# Design review: a minibinder against Bacteroidota adenylate kinase

Target sequence, adenylate kinase: MKNDIIFIGGIHGVGKGTLCERIESELGIVHLSASEVLKWKDFNVDSSDKRVADIDATQDRLLKNLKGVVTSGKTYLLDGHFCLLNKESKIEKVPEEVFIGINPKKIIVVSETPEIIAKRLSQRDGKRYETSLLEKMQNTEIEHAQYISSLLGLEMFEIQSDSYSTLKEVINN

Starting binder sequence, 64 residues: MTEFQLDGLFLMAFVEIIAIGDPEKRERELRELLKLLEKEPEEFRNKMYKKFAEYAEERRRRKQ

In silico complex, binder last:
């Protein structure tokens, strides 16, 4: 069965994780990376298998829940990006083939002022970040998200990182 | 899960992994992704190997 996927983007440091955790806690809509979705196919839910001895109880519960969400066709938030930095600190757009393949029903991009993003990343990583680079990254993120949304025939929703009620409304509509 | 959603998910994961700066973490994550792909039918695996190679080739040209 095909899942209804809501793709949620935003560059690192934008505050996306906090919003997604709150959505999951209040609406029961899990947020997952592409890698997490793919791992369900390897998970064995039958605990009588000796392989279960190598998985802790928390990991087992998470994988069991993930498999249930993905196999039932439930909606989930796919946590990702429209652009990434390469090893040379150049901004690279995620290829459109990714999004054509995922075929999300809705696209949301979380945004924030570049100065706040820089402050968050500096506090996390203990180093300085160039506000101008972060501004370029976020502009590229939004521009590519707009392009992909148009390509797929979807409306793109830009949500500020402190606008939880708006995000909740967008998800429920 | 349809094959068409699955290929997008594999490609997204590959693109994210290739962007990892730490070479040990990048290699480990890539190995895990390839193990997951090995569980898929041969036709799908070959399609994904081709897509991964095309992306990696495009990135290599940009470096030159």

The site centred on a hydrophobic surface formed by target Ala34, Val37, Leu38, Leu78, Val94, Pro95 and Val98. Around it lay the target's N-terminus, the backbone near its Gly101, and charged stretches at its residues 39 to 42 and 87 to 92. Binder helix 1 lay across the hydrophobic surface, helix 2 ran beside target Leu38 and Lys39, and helix 3 reached target Glu88 and Glu92.

All structures and binding outcomes here were computed, and none was checked by experiment. Every swap was made in the binder, and each design was compared with the reference, meaning the best design up to that point.

## The charged edges and the central patch

The first design combined Lys39Glu in helix 2 with Lys47Arg in helix 3. Binder Lys39 had rested against target Asp42, while binder Lys47 had no lasting contact. The pair was predicted to compromise affinity severely, and no reliable bound arrangement emerged. A carboxylate beside target Asp42 may have been repelled, although the swaps were not tested separately.

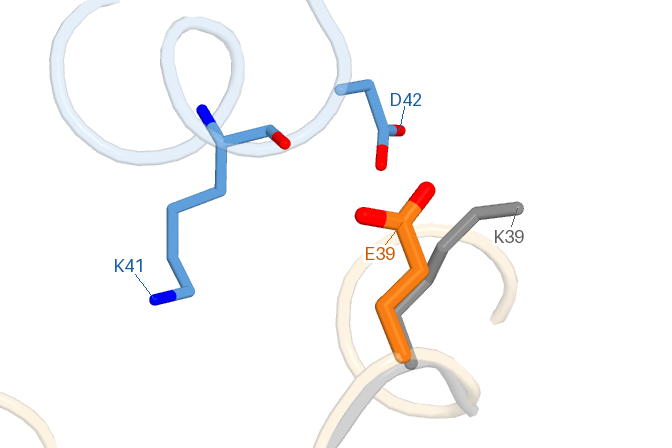
Lys39Glu overlaid on the earlier pose near target Lys41 and Asp42, with the old side chain gray, the new one orange and target residues blue. Each close-up shows one of several predicted models, with close polar atoms joined by dashes; the text follows the consensus of the predictions, so the two can differ.

Met12Asn and Leu36Gln came next. Binder Met12, in helix 1, had sat against target Ala34, Val94 and Val98, and binder Leu36, in helix 2, against target Leu38 and Lys39. This variant was expected to bind far worse, and it could not be placed on the target with confidence. Polar amides probably suited these greasy surfaces poorly, since burying them costs hydrogen bonds to water.

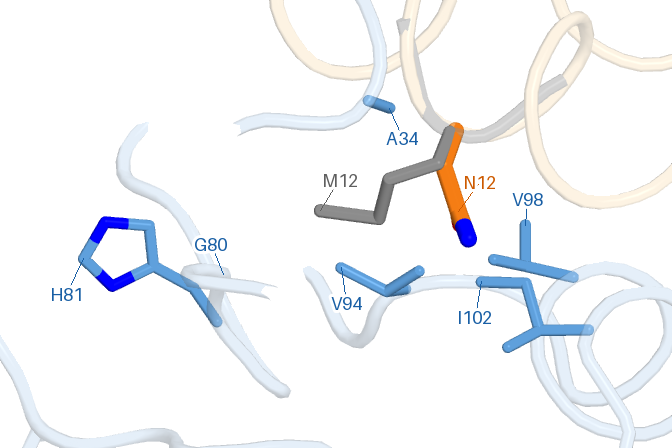
Met12Asn overlaid on the earlier pose among target Ala34, Val94 and Val98.

Lys63Asn changed a helix 3 residue that had formed a salt bridge with target Glu88 while lying close to target Lys87. The predicted effect was favorable. The asparagine hydrogen-bonded to target Asn86 and Glu92, suggesting that a neutral amide could keep polar contacts on this mixed-charge surface without repulsion between lysines. This design became the reference, and Asn63 was carried forward.

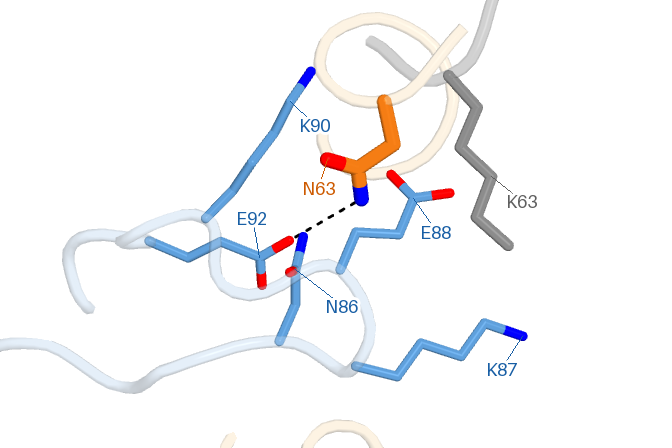
Lys63Asn beside target Asn86, Lys87, Glu88 and Glu92.

## Helix 1 and the contacts around target Lys41

Gln5Tyr altered the start of helix 1, where the glutamine had leaned on target Lys2 and hydrogen-bonded to the backbone of target Asn3. The swap sharply reduced modelled affinity. The tyrosine lay against target Ile5 and Val70 instead, and the binder shifted position. Those hydrophobic contacts apparently did not make up for the backbone hydrogen bond.

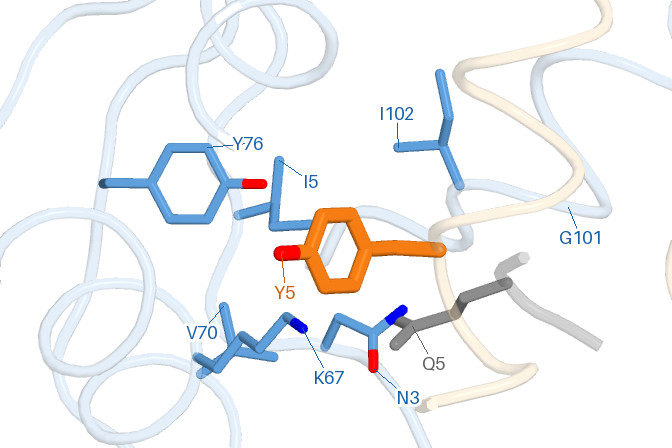
Gln5Tyr with target Asn3, Ile5 and Val70.

Glu40Leu replaced the residue in the loop after helix 2 that had paired with target Lys41. This design was predicted to bind much less well, and it yielded no dependable complex. Leucine cannot form a salt bridge, so the charge pair may have been needed to hold this side of the binder in place.

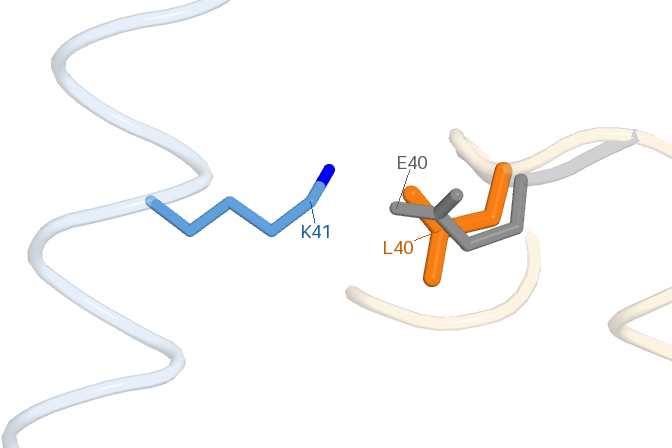
Glu40Leu overlaid on the earlier pose next to target Lys41.

Leu9Phe and Glu16Asp were made together in helix 1. Binder Leu9 had nestled against target Ala34, Leu38 and Leu78, while binder Glu16 had only grazed target Asp79, Gly80, His81 and Leu84. The computed result was strongly unfavorable. The phenylalanine kept the leucine's partners and added target Ile5, Val37 and Ile102, and the aspartate stayed marginal. However, binder Gln5 lost target Lys2 and Asn3, and binder Met12 traded target Val94 for Phe7. The larger ring may have displaced its neighbours, though a role for Glu16Asp could not be excluded.

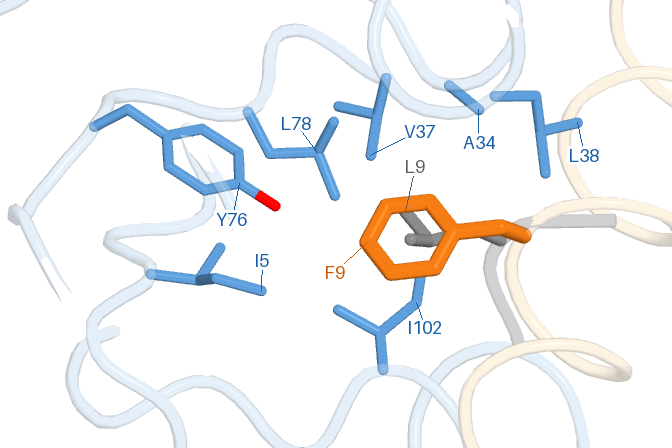
Leu9Phe among target Ile5, Ala34, Val37, Leu38, Leu78 and Ile102.

Another design paired Gln5Tyr with Val15Ile. The glutamine had engaged target Lys2 and Asn3, and the valine, further along helix 1, had covered target Val94 and Pro95. Together the swaps cut predicted affinity steeply. The isoleucine kept the valine's contacts, and binder Met12 gained target His81. The tyrosine touched target Asn3, Ile5 and Ile102 without the backbone hydrogen bond. Given its result alone, Gln5Tyr was the likelier cause.

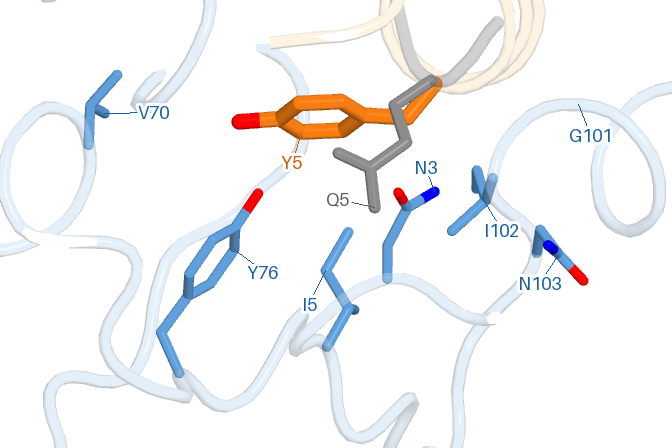
Gln5Tyr with target Asn3, Ile5 and Ile102.

Leu6Asp put an acid in helix 1 where the leucine had lain along target Lys41. The variant was modelled as a far weaker binder. The aspartate did form a salt bridge with that lysine, but binder Glu40 lost its own, and binder Gln5 let go of target Lys2 and Asn3. The new acid may have competed for the lysine while removing useful packing against its aliphatic stem.

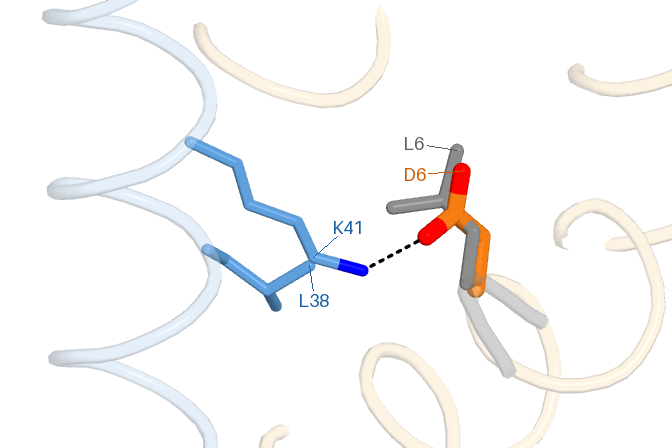
Leu6Asp beside target Leu38 and Lys41.

Met12Val shortened the side chain that had reached target Ala34, Val94 and Val98. The prediction was highly unfavorable, with no trustworthy placement of the binder. Hydrophobic character alone seemed insufficient. Valine, like the asparagine tried earlier, lacks methionine's reach and is less at home in a helix.

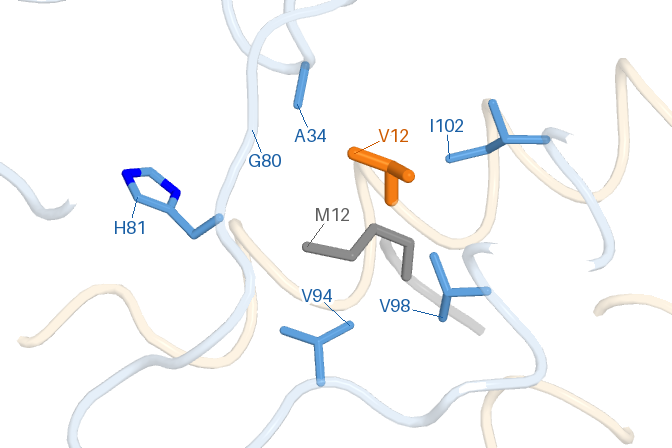
Met12Val facing target Ala34, Val94 and Val98.

Gln5Glu changed the charge, but hardly the shape, of the residue that had contacted target Lys2 and the Asn3 backbone. The swap greatly lowered expected affinity. Both contacts disappeared. The glutamate rested on target Ile5 and made a main-chain hydrogen bond with target Gly101, while binder Leu9 picked up target Val37. A carboxylate cannot donate a hydrogen bond to a backbone carbonyl, so the position probably needed a donor with glutamine's particular geometry.

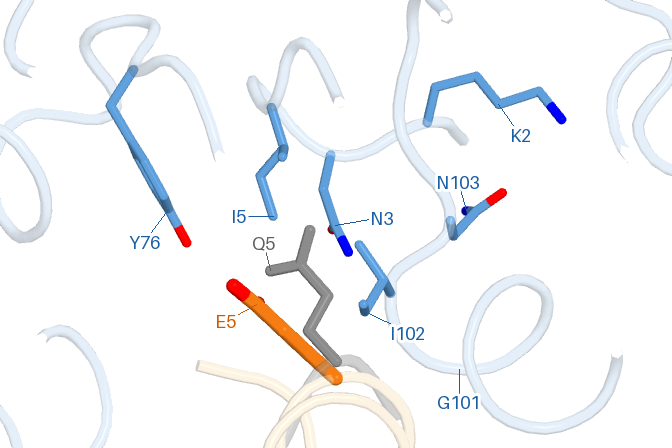
Gln5Glu near target Lys2, Asn3, Ile5 and Gly101.

## The first turn of helix 1 and the helix 2 flank

Phe4Ile replaced a ring in helix 1 that had lain on target Ile100 and Asn103. This design was predicted to bind worse. The isoleucine touched target Gly101 instead, and the smaller side chain presumably gave up surface coverage without offering a polar interaction in return.

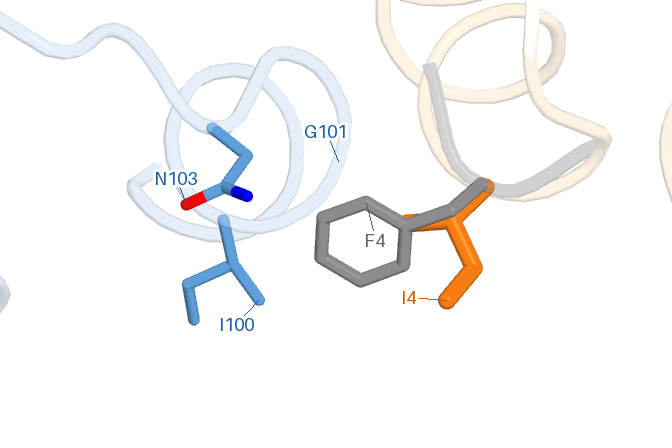
Phe4Ile beside target Ile100, Gly101 and Asn103.

Glu32His changed a helix 2 residue that had made no persistent contact with the target. The modelled effect was very unfavorable. The histidine made none either, although binder Gln5 lost its hydrogen bond to target Asn3 and binder Leu9 gained target Val37. Contacts at the swapped position did not explain the result.

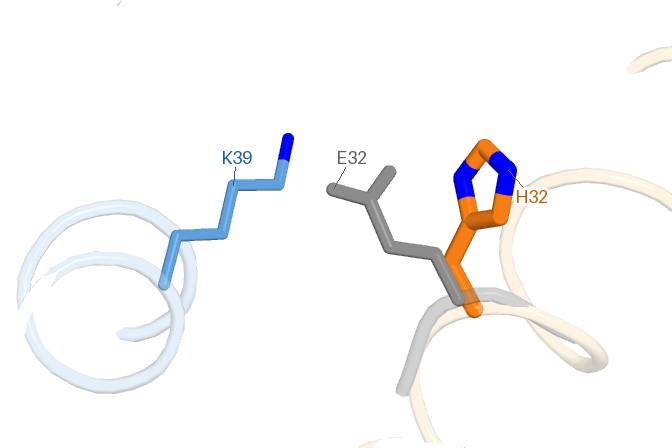
Glu32His shown with target Lys39.

Gln5Ser was combined with Ala13His in helix 1. The glutamine had held target Lys2 and Asn3, and the alanine had just brushed target Ala34, Ser35 and Leu38. The swaps heavily compromised computed affinity, leaving the binding mode unresolved. Serine may have been too short to reach the target backbone, histidine too bulky for the alanine's space, or both.

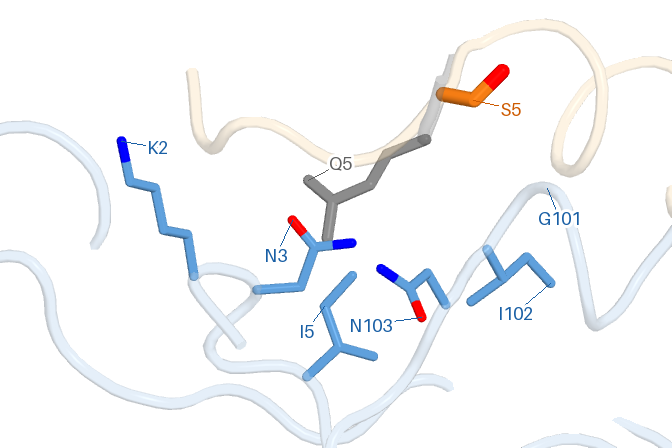
Gln5Ser overlaid on the earlier pose near target Lys2, Asn3 and Ile102.

Glu40Gln neutralized the loop residue that had formed a salt bridge with target Lys41. The variant was expected to bind far more weakly. The glutamine found no stable partner. Binder Gln5 lost target Lys2 and binder Met12 lost target Val94, though binder Leu9 added target Val37. Since glutamine nearly matches glutamate in size, this result and Glu40Leu both pointed to the negative charge as the important feature.

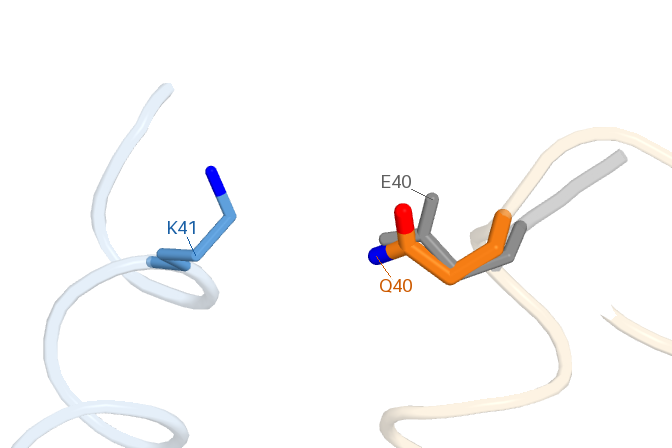
Glu40Gln shown with target Lys41.

Phe4Gln placed an amide where the ring had covered target Ile100 and Asn103. The predicted effect on binding was favorable. The glutamine hydrogen-bonded to the backbone of target Ile100 and rested on target Gly101. Binder Met1 also gained a main-chain hydrogen bond with the target's own Met1, and binder Leu9 reached target Val37. Backbone at the end of a target helix plausibly offered a polar partner that neither phenylalanine nor isoleucine could use. This design, carrying Gln4 and Asn63, became the reference.

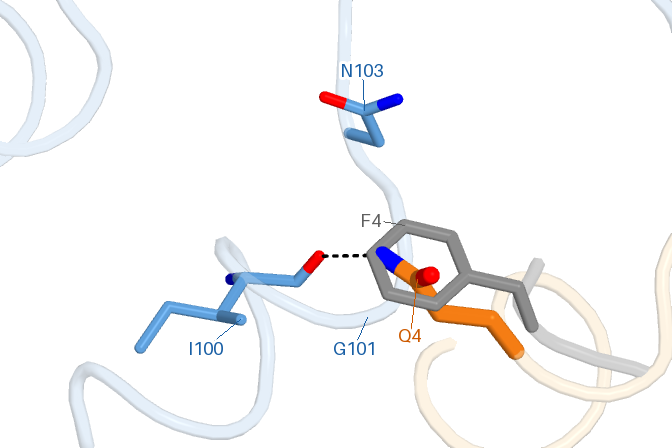
Phe4Gln beside target Ile100, Gly101 and Asn103.

## Helix 3 and the outer contacts

Arg59Val and Arg60Glu changed adjacent residues in helix 3. Binder Arg59 had lain against target Glu92 in a salt bridge, whereas binder Arg60 had no regular partner. The pair boosted predicted affinity. The valine only skimmed target Asn86 and Glu92, the glutamate had no lasting contact, and binder Asn63 lost its hydrogen bond to target Glu92. Elsewhere, binder Met1 gained a backbone hydrogen bond to target Asn3 and contact with target Val70, and binder Gln5 settled against target Ile102. The local contacts did not explain the gain, though less positive charge near target Lys87 may have helped. Both swaps entered the reference.

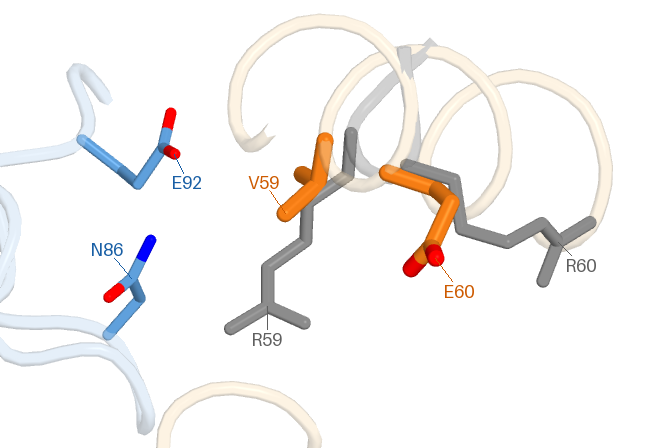
Arg59Val and Arg60Glu with target Asn86 and Glu92.

Thr2Ile was paired with Leu33Tyr. The threonine, in the binder's N-terminal loop, had touched target Lys2, and the leucine, in helix 2, had made glancing contact with target Leu38. This design was computed to bind far worse, and no convincing complex formed. Losing a small polar residue just before helix 1, or crowding helix 2 with a ring, could have been responsible.

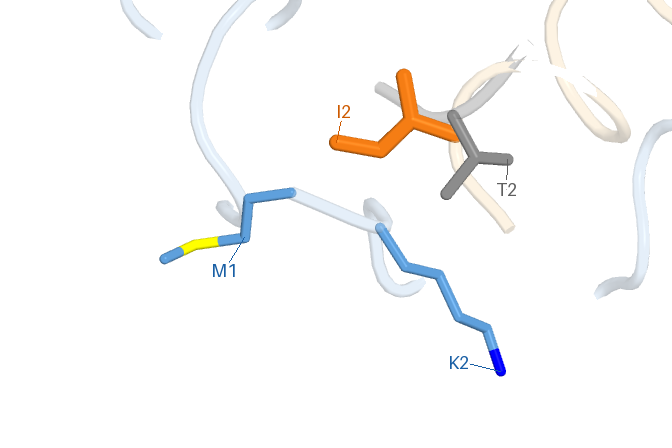
Thr2Ile overlaid on the earlier pose near target Met1 and Lys2.

Leu11Tyr and Leu36Met changed helices 1 and 2. Binder Leu11 had contacted target Glu97 and Val98, and binder Leu36 had contacted target Leu38 and Lys39. The prediction was unfavorable. Both positions kept their partners, with the tyrosine adding target Pro95 and the methionine target Asp42. Salt bridges also appeared from binder Lys39 to target Asp46 and from binder Glu60 to target Lys87. Binder Met1, however, lost target Asn3, Lys41 and Val70, which may have outweighed those gains. Neither swap was kept.

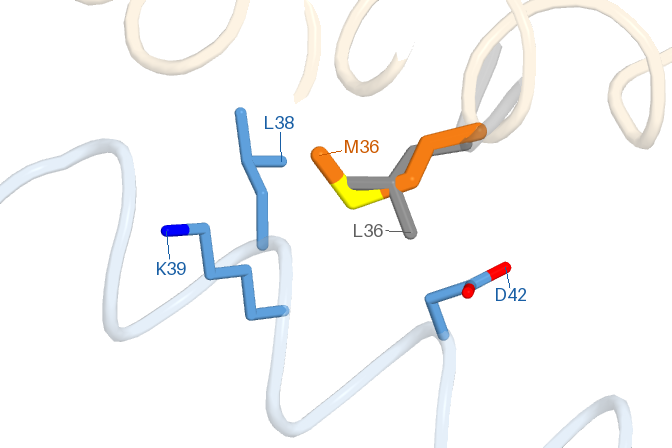
Leu36Met beside target Leu38, Lys39 and Asp42.

## The whole interface

The best design carried Phe4Gln, Arg59Val, Arg60Glu and Lys63Asn. It was predicted to bind far better than the starting binder, and its interface was modelled with confidence.

Final binder sequence: MTEQQLDGLFLMAFVEIIAIGDPEKRERELRELLKLLEKEPEEFRNKMYKKFAEYAEEVERRNQ

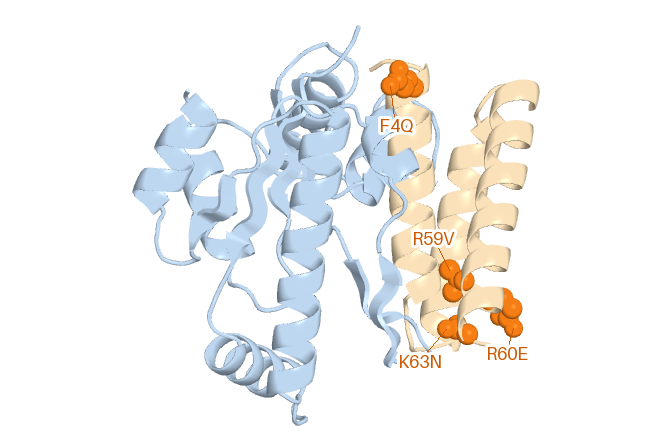
The final complex, with the target pale blue, the binder pale orange and side chains that differ from the start as orange spheres.

The predictions favored a binder whose helix 1 presented Leu6, Leu9, Phe10, Leu11, Met12 and Val15 as a hydrophobic face, supported by Leu36 in helix 2. Single swaps most clearly supported leucine at position 6 and the long, flexible methionine at 12. They also supported glutamine at 5, bonding to the target backbone, and glutamate at 40, paired with target Lys41. At the edges, the predictions preferred neutral amides at binder positions 4 and 63, along with Val59 and Glu60 as a pair.

The predictions disfavored every replacement tried for binder Gln5, Met12 and Glu40, as well as aspartate at 6, isoleucine at 4 and histidine at 32. Larger rings at binder positions 9, 11, 13 and 33, and an acid at 39, also appeared in poorer designs, though only alongside other swaps. Added contacts were not favored when they came at the expense of the binder's hold on the target's N-terminal backbone or its salt bridge to target Lys41.